Engineer: What is the target?

Analyst: A polymerase beta nucleotidyltransferase domain-containing protein from Bacteroidales, possibly just one domain of it.

Engineer: The target sequence is: MDKEQAIKLAQRYKAVVAERLPLKALYLYGSYSKGNHTEDSDIDIAVVVERMSDNYFEDTPLLWKLKRKVSNLIEPVLLTEDTNNPLYADILKTGILI

The starting minibinder is: MSRKEKLKKAIKRLRKVALKFGFKWIIIIASYKDEPPFLAVNAKTGEIYLFKTYKEAKKLAKKFGNYFFSVLPLQ

The two are predicted to dock like this:
């Protein structure tokens, strides 16, 4: 799968997620954003919300359920906009805003 | 107390303590049957898996394949 196809899948996933969570931003990151992906690479997606809900532990399983409507290669992570979180900081530098 | 409430309280307690020591990630086992998830623990020690980085948590979670293991931030 090439980068353009991964972006299209991320766009579809964004639409599905936006109906279920208070989505602030969604990024494609990892190998597809860096251009070193293989045929079997995960589609790494950061789902950014403004603030974690009191039951946010149910949001991550929901994200995994929703990927089945789009692609099983999608690997979601739930984040807030915390630049002190090294994963989020890396995504701001190298990720593709969807 | 329901399993959902037990998990909510466990995460709240872990967040308060674990973040002070730099642990930011846990693994939960998610159900497709709309049941609340539960914490992944080391079966040998009974200890909850805690990780300082997402990469470490993801690496362990991937060892169990695509079974309903979710990497969850503590913050």
């Amino acid at each position: 799968m090439d980068k353009e196809q991964a972006i299209k899948l991320a766009q579809r996933y964004k639409a599905v997620v936006a109906e279920r969570l208070p989505l602030k931003a969604l990024y494609l990151y990892g190998s597809y954003s860096k251009g070193n992906h293989t045929e079997d690479s995960d589609i790494d997606i950061a789902v950014v919300v403004e603030r974690m809900s009191d039951n946010y532990f149910e949001d991550t399983p929901l994200l995994w359920k929703l990927k089945r409507k789009v692609s099983n290669l999608i690997e979601p992570v739930l984040l807030t906009e915390d630049t002190n979180n090294p994963l989020y900081a890396d995504i701001l530098k190298t990720g593709i805003l969807i | 107390m329901s399993r959902k409430e037990k998990l909510k309280k466990a995460i709240k307690r872990l967040r308060k303590v674990a973040l002070k020591f730099g642990f930011k990630w846990i693994i939960i086992i998610a159900s497709y049957k709309d049941e609340p998830p539960f914490l992944a623990v080391n079966a040998k020690t009974g200890e909850i898996y805690l990780f300082k980085t997402y990469k470490e948590a993801k690496k362990l979670a991937k060892k169990f394949g695509n079974y309903f293991f979710s990497v969850l931030p503590l913050q």

What does the site look like?

Analyst: The target offers a helical stretch from Y56 to R68, mixing aromatic and charged side chains. Alongside lie the acidic D42, D44 and E75, and a patch around P86 and L87. All structures and binding changes here are computed, with nothing measured at the bench.

Engineer: Swaps are in the binder, and the best design so far is the template. What do I28→L, Y54→W and F68→L do?

Analyst: Predicted binding is reduced. Binder I28 rests on target P61, and binder Y54 on target V77 and L87. The variant has no reliable placement, so the cause is unclear.

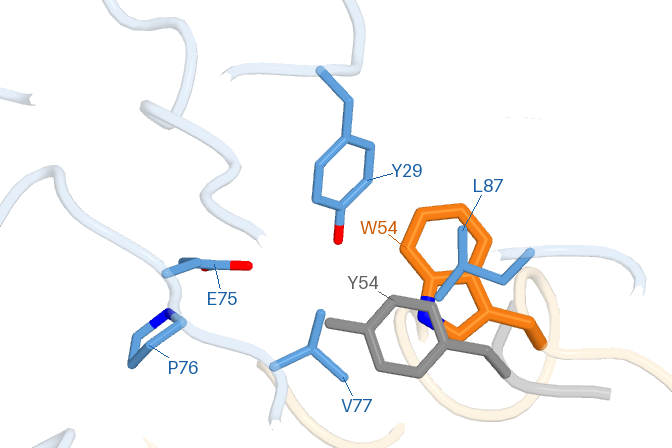
Y54→W near target Y29, V77 and L87, with the old side chain gray, the new one orange and target residues blue. Here and below, any dashes link polar atoms that lie close in one sampled model; the discussion ignores those that don't recur across predictions.

Engineer: And S31→P, Y54→I and L74→I?

Analyst: This scores below the template, again without a dependable pose. Binder S31 and L74 only graze the target, so losing the tyrosine's packing is a plausible cause, though unproven.

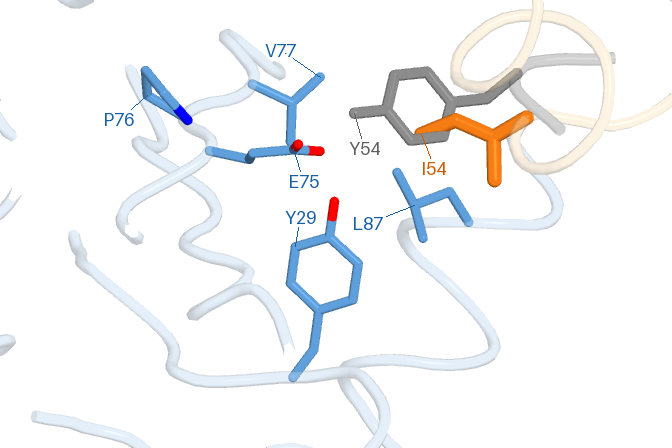
Y54→I beside target Y29, V77 and L87.

Engineer: What about K58→R, F69→L and L72→I?

Analyst: The modelled interaction gets weaker, and its geometry is uncertain. Binder K58 pairs with target D44 and E75, and binder L72 lies against target Y56 and F57. The swaps preserve charge and hydrophobicity, so shape may matter.

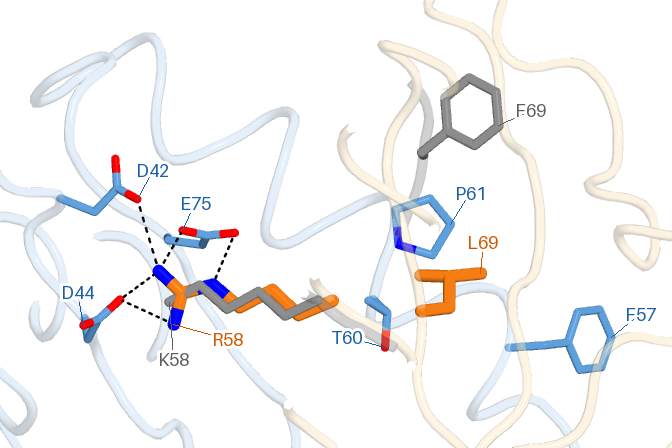
K58→R and F69→L with target D42, D44 and E75.

Engineer: How do S31→Q, D34→Q and Q75→Y fare?

Analyst: They are predicted to diminish binding, and no trustworthy pose emerges. The original residues hardly engage the target, so their contacts don't explain it. The starting design remains the template.

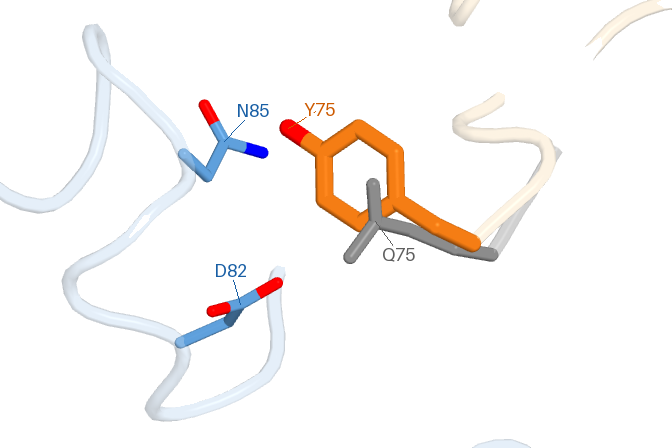
Q75→Y near target D82 and N85, with the variant overlaid on the earlier pose.

Engineer: What happens with P37→L, F68→D and P73→F?

Analyst: Predicted binding is improved, making this the template. The pose shifts, and binder L37 adds target P61 to the proline's contact with target F57. Binder D68, replacing a ring with no steady partner, meets target W64 and forms a salt bridge with target R68. Binder F73 lies over target N84, N85 and P86, whereas the proline touched target Y56. Added packing and charge pairing could both contribute.

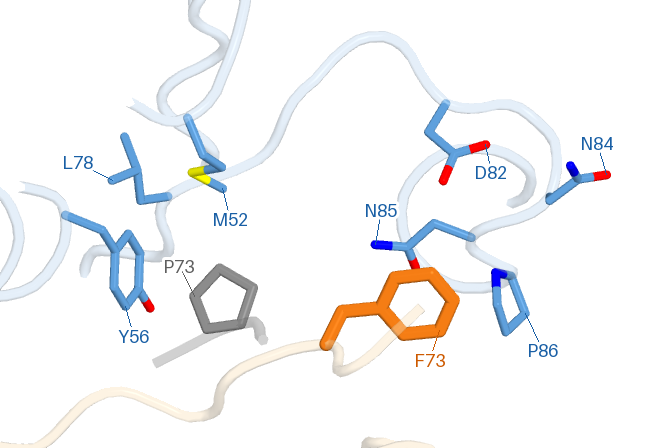
P73→F among target Y56, N84, N85 and P86.

Engineer: Next, W25→F, Y32→G and K33→P?

Analyst: The modelled interaction gets much stronger, and this becomes the template. Binder P33 packs against target P61, K65 and R68, where the lysine had no lasting contact. Proline may steady the loop while removing a positive charge near basic residues. Binder F25 keeps only target P86 of the tryptophan's partners, and binder position 32 is unengaged before and after. Binder A30 and L37 also reach target W64. No single swap can claim the gain.

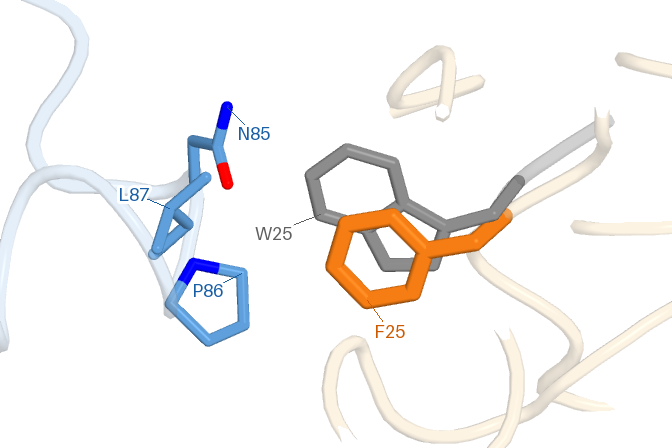
W25→F beside target N85, P86 and L87.

Engineer: What about F25→Y, L37→V and F73→Y?

Analyst: Predicted binding is greatly reduced. The tyrosines hydrogen-bond around target N84, N85 and L87, but both lose the packing on target P86. The shorter binder V37 keeps target P61 and loses F57 and W64. The new hydrogen bonds apparently don't repay the lost nonpolar contact.

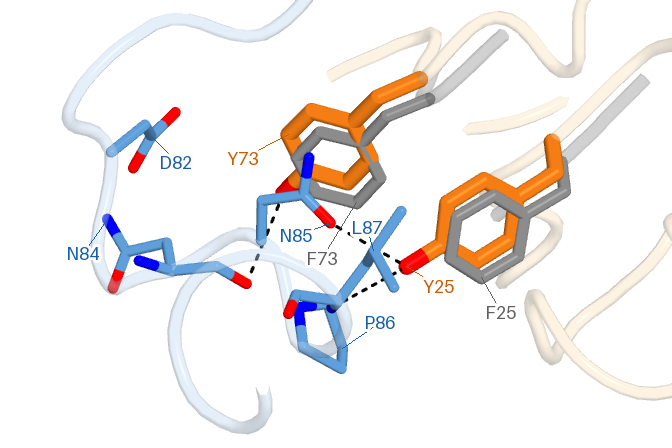
F73→Y and F25→Y around target N84, N85, P86 and L87.

Engineer: And K8→W, K62→N and V71→F?

Analyst: That scores far below the template, with no reliable pose. Binder K8 hydrogen-bonds to the backbone of target D54, and binder K62 pairs with target D42. Removing positive charges from an acidic target surface may hurt, as might the added bulk.

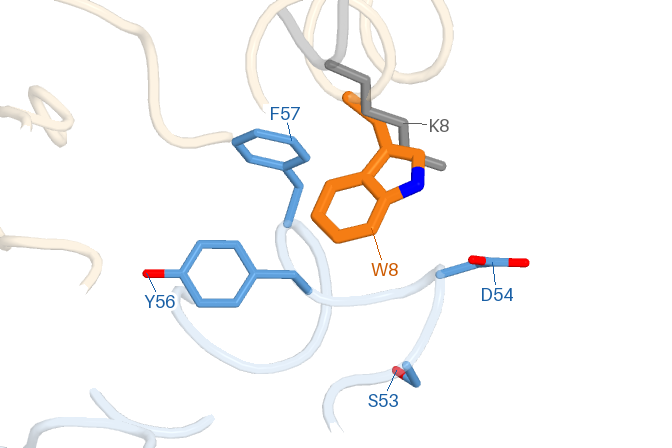
K8→W near target D54, Y56 and F57.

Engineer: What comes of I28→R, S70→F and F73→Y?

Analyst: The modelled interaction gets much weaker, and the binder's position is uncertain. Phenylalanine cannot reproduce binder S70's hydrogen bond to target Y56, and arginine puts a charge near target Y56 and W64. Either could contribute, as could the tyrosine.

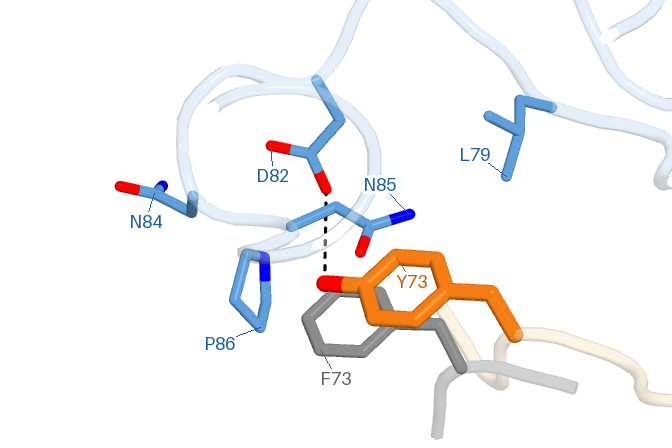
F73→Y beside target N84, N85 and P86.

Engineer: How about L37→I, L72→P and Q75→L?

Analyst: They are predicted to diminish binding sharply. In a different pose, binder I37 loses the leucine's hold on target F57, P61 and W64. Binder P72 trades packing on target Y56 for a backbone hydrogen bond and contact with target V77, while binder L75 stays unengaged. Like valine, isoleucine branches close to the backbone, which may suit position 37 poorly.

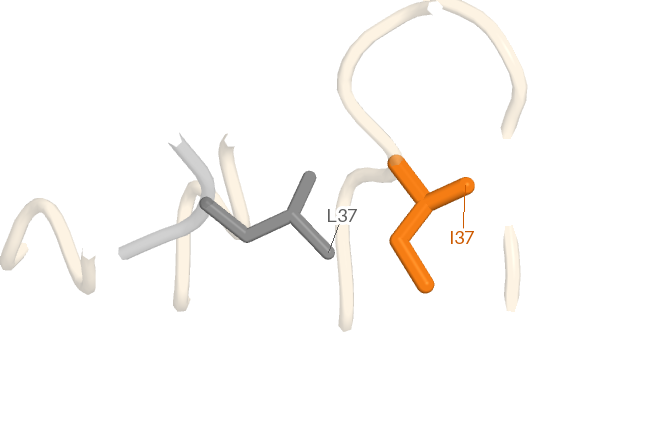
L37→I with the old binder overlaid on the new pose and no target residue close enough to draw.

Engineer: And I11→V, K62→H and D68→A?

Analyst: Predicted binding is strongly reduced. Binder V11 no longer reaches target F57. Binder H62 hydrogen-bonds to target E75 in place of the lysine's salt bridge with target D42. Binder A68 still touches target W64 but cannot pair with target R68. Lost charge pairing and reach are likely causes.

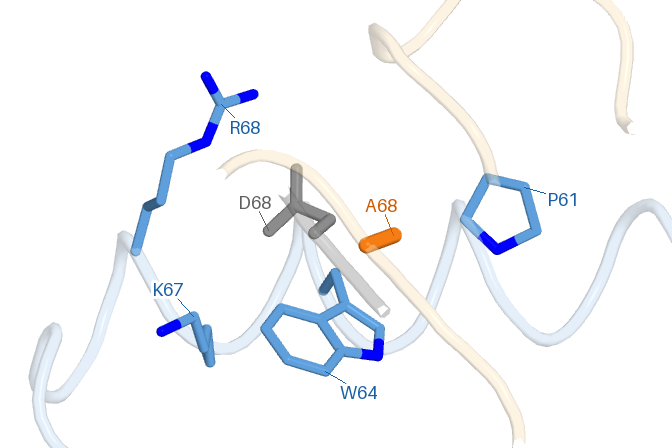
D68→A near target W64, K67 and R68.

Engineer: What do K58→M, D68→E and F69→Y give?

Analyst: A design that scores well below the template. Binder M58 loses the salt bridge to target D44. The longer binder E68 pairs with target K67 instead of R68 and approaches target E75, where like charges may repel. Binder Y69 retains the phenylalanine's contacts with target W64 and E75, so suspicion falls more on the other swaps.

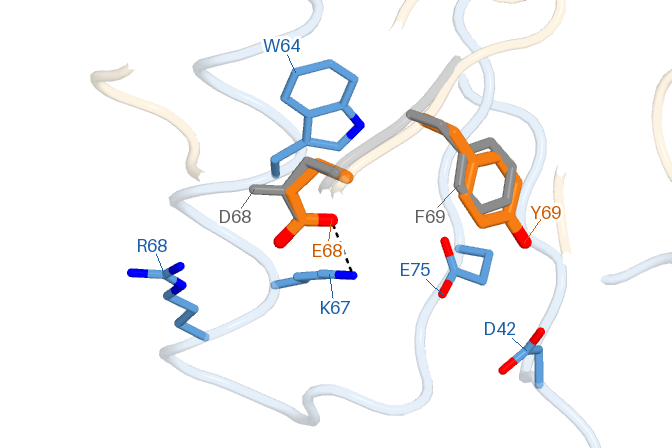
D68→E and F69→Y with target W64, K67, R68 and E75.

Engineer: What about K4→N, K8→R and P33→E?

Analyst: The modelled interaction gets weaker. Binder N4 turns a salt bridge with target E58 into a hydrogen bond, while binder R8 keeps the lysine's contacts. Binder E33 touches target K65 but loses P61 and R68, suggesting that proline's fit matters more there than an opposite charge.

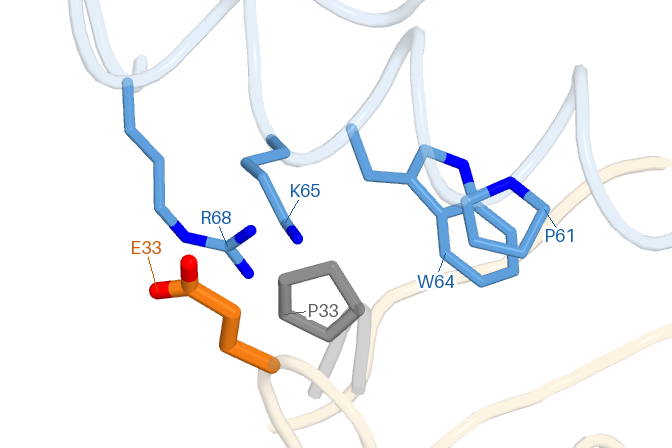
P33→E facing target P61, K65 and R68.

Engineer: And K8→R, I28→M and P33→Y?

Analyst: Predicted binding is much reduced, with no dependable pose. Binder R8 kept its contacts in the previous design, and binder I28 only brushes the target. Losing the compact proline against target P61, K65 and R68 is again a possible cause.

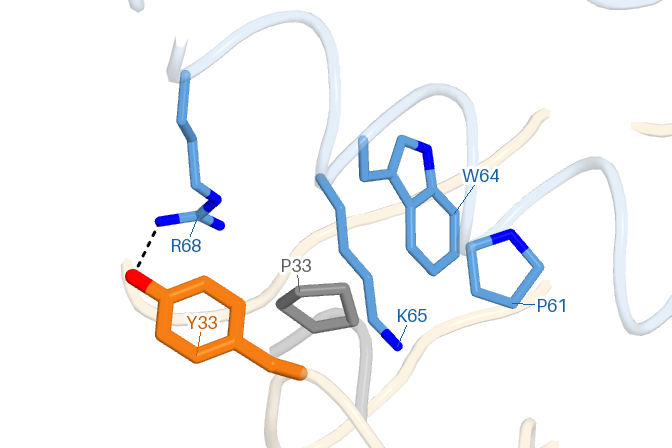
P33→Y near target P61, K65 and R68.

Engineer: How do A10→E, I48→V and G65→K fare?

Analyst: They are predicted to boost binding, so this is now the template. None of these binder positions holds a steady target contact before or after. Binder I28 gains packing on target Y56, but the contacts don't show how the swaps help.

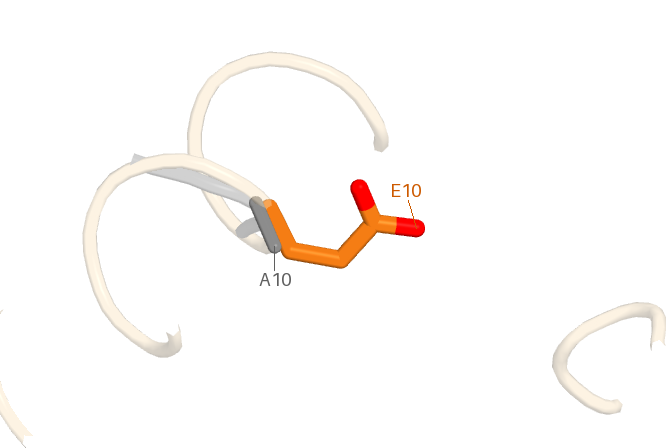
A10→E, with no target residue near enough to show.

Engineer: What happens with F25→L, F69→L and L72→F?

Analyst: The modelled interaction gets far weaker, and no reliable placement emerges. In the template, binder F25 covers target P86, binder F69 meets target W64 and E75, and binder L72 touches target Y56. Exchanging flat rings and branched chains may spoil that fit.

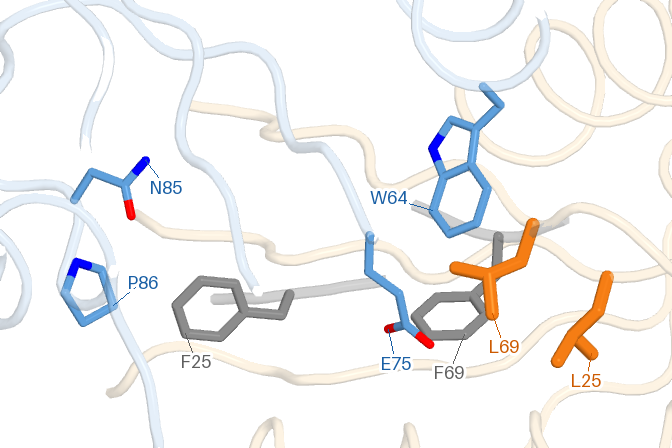
F69→L and F25→L with target W64, E75 and P86.

Engineer: And K58→R, F69→V and F73→N?

Analyst: This scores far below the template, also without a trustworthy pose. It alters the binder's partner for target D44 and removes the rings against target E75 and P86. Any of these could be responsible.

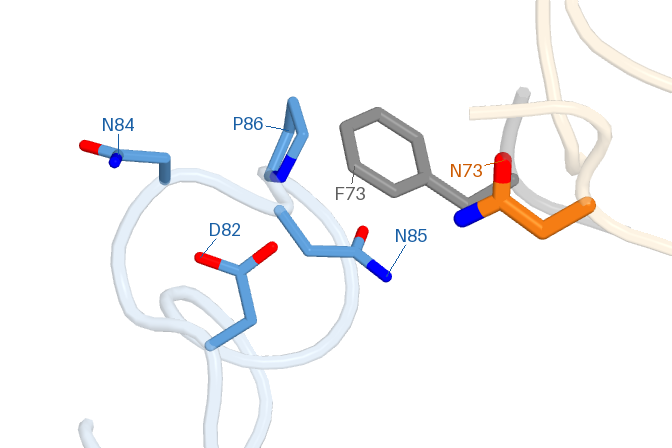
F73→N beside target N84, N85 and P86.

Engineer: What about K12→E, I26→V and N66→G?

Analyst: Predicted binding is essentially unchanged, and the template stays. These binder positions have no steady target contact either way, which may explain the tolerance, though binder P33 picks up target W64.

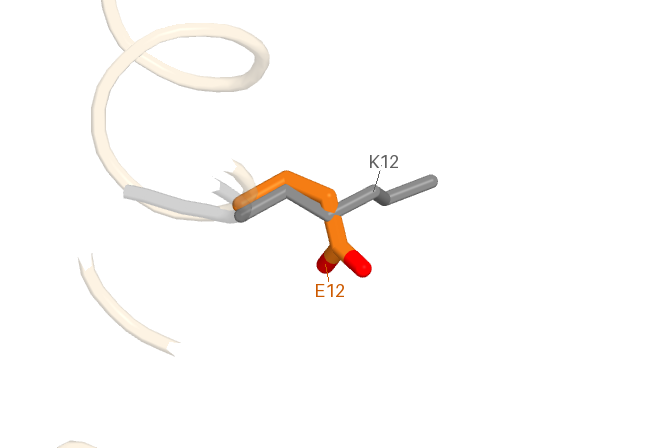
K12→E, with no target residue within drawing range.

Engineer: Which design is best overall?

Analyst: The one carrying A10→E, W25→F, Y32→G, K33→P, P37→L, I48→V, G65→K, F68→D and P73→F. Its predicted binding is greatly improved over the start, with a confidently modelled interface.

Its sequence is: MSRKEKLKKEIKRLRKVALKFGFKFIIIIASGPDEPLFLAVNAKTGEVYLFKTYKEAKKLAKKFKNYDFSVLFLQ

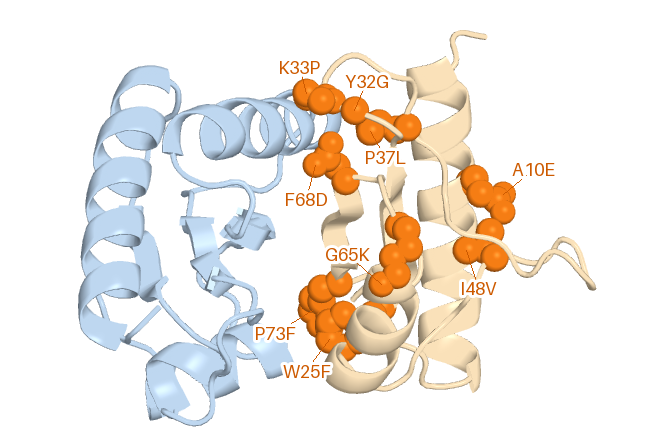
The final complex, with the target pale blue, the binder pale orange and side chains that differ from the start as orange spheres.

Engineer: So what does this target want from a binder?

Analyst: The predictions favor close nonpolar packing flanked by matched charges, though the swaps came in groups, so individual roles are inferred. On the target helix, they favor binder L37 across F57, P61 and W64, binder I11 against F57, and the compact binder P33 against K65 and R68. Binder F25 and F73 cover target P86, binder F69 lies against target E75, and binder Y54 meets target Y29 and L87. Target Y56 takes a hydrogen bond from binder S70 and packing from binder L72.

For charge, they favor binder lysines at 4, 58 and 62, facing target E58, D44 and D42, and the short acidic binder D68 beside target K67 and R68. They disfavor designs that remove those charges, lengthen binder D68, replace binder P33, put valine or isoleucine at binder 37, or trade the phenylalanines over target P86 for polar or smaller side chains.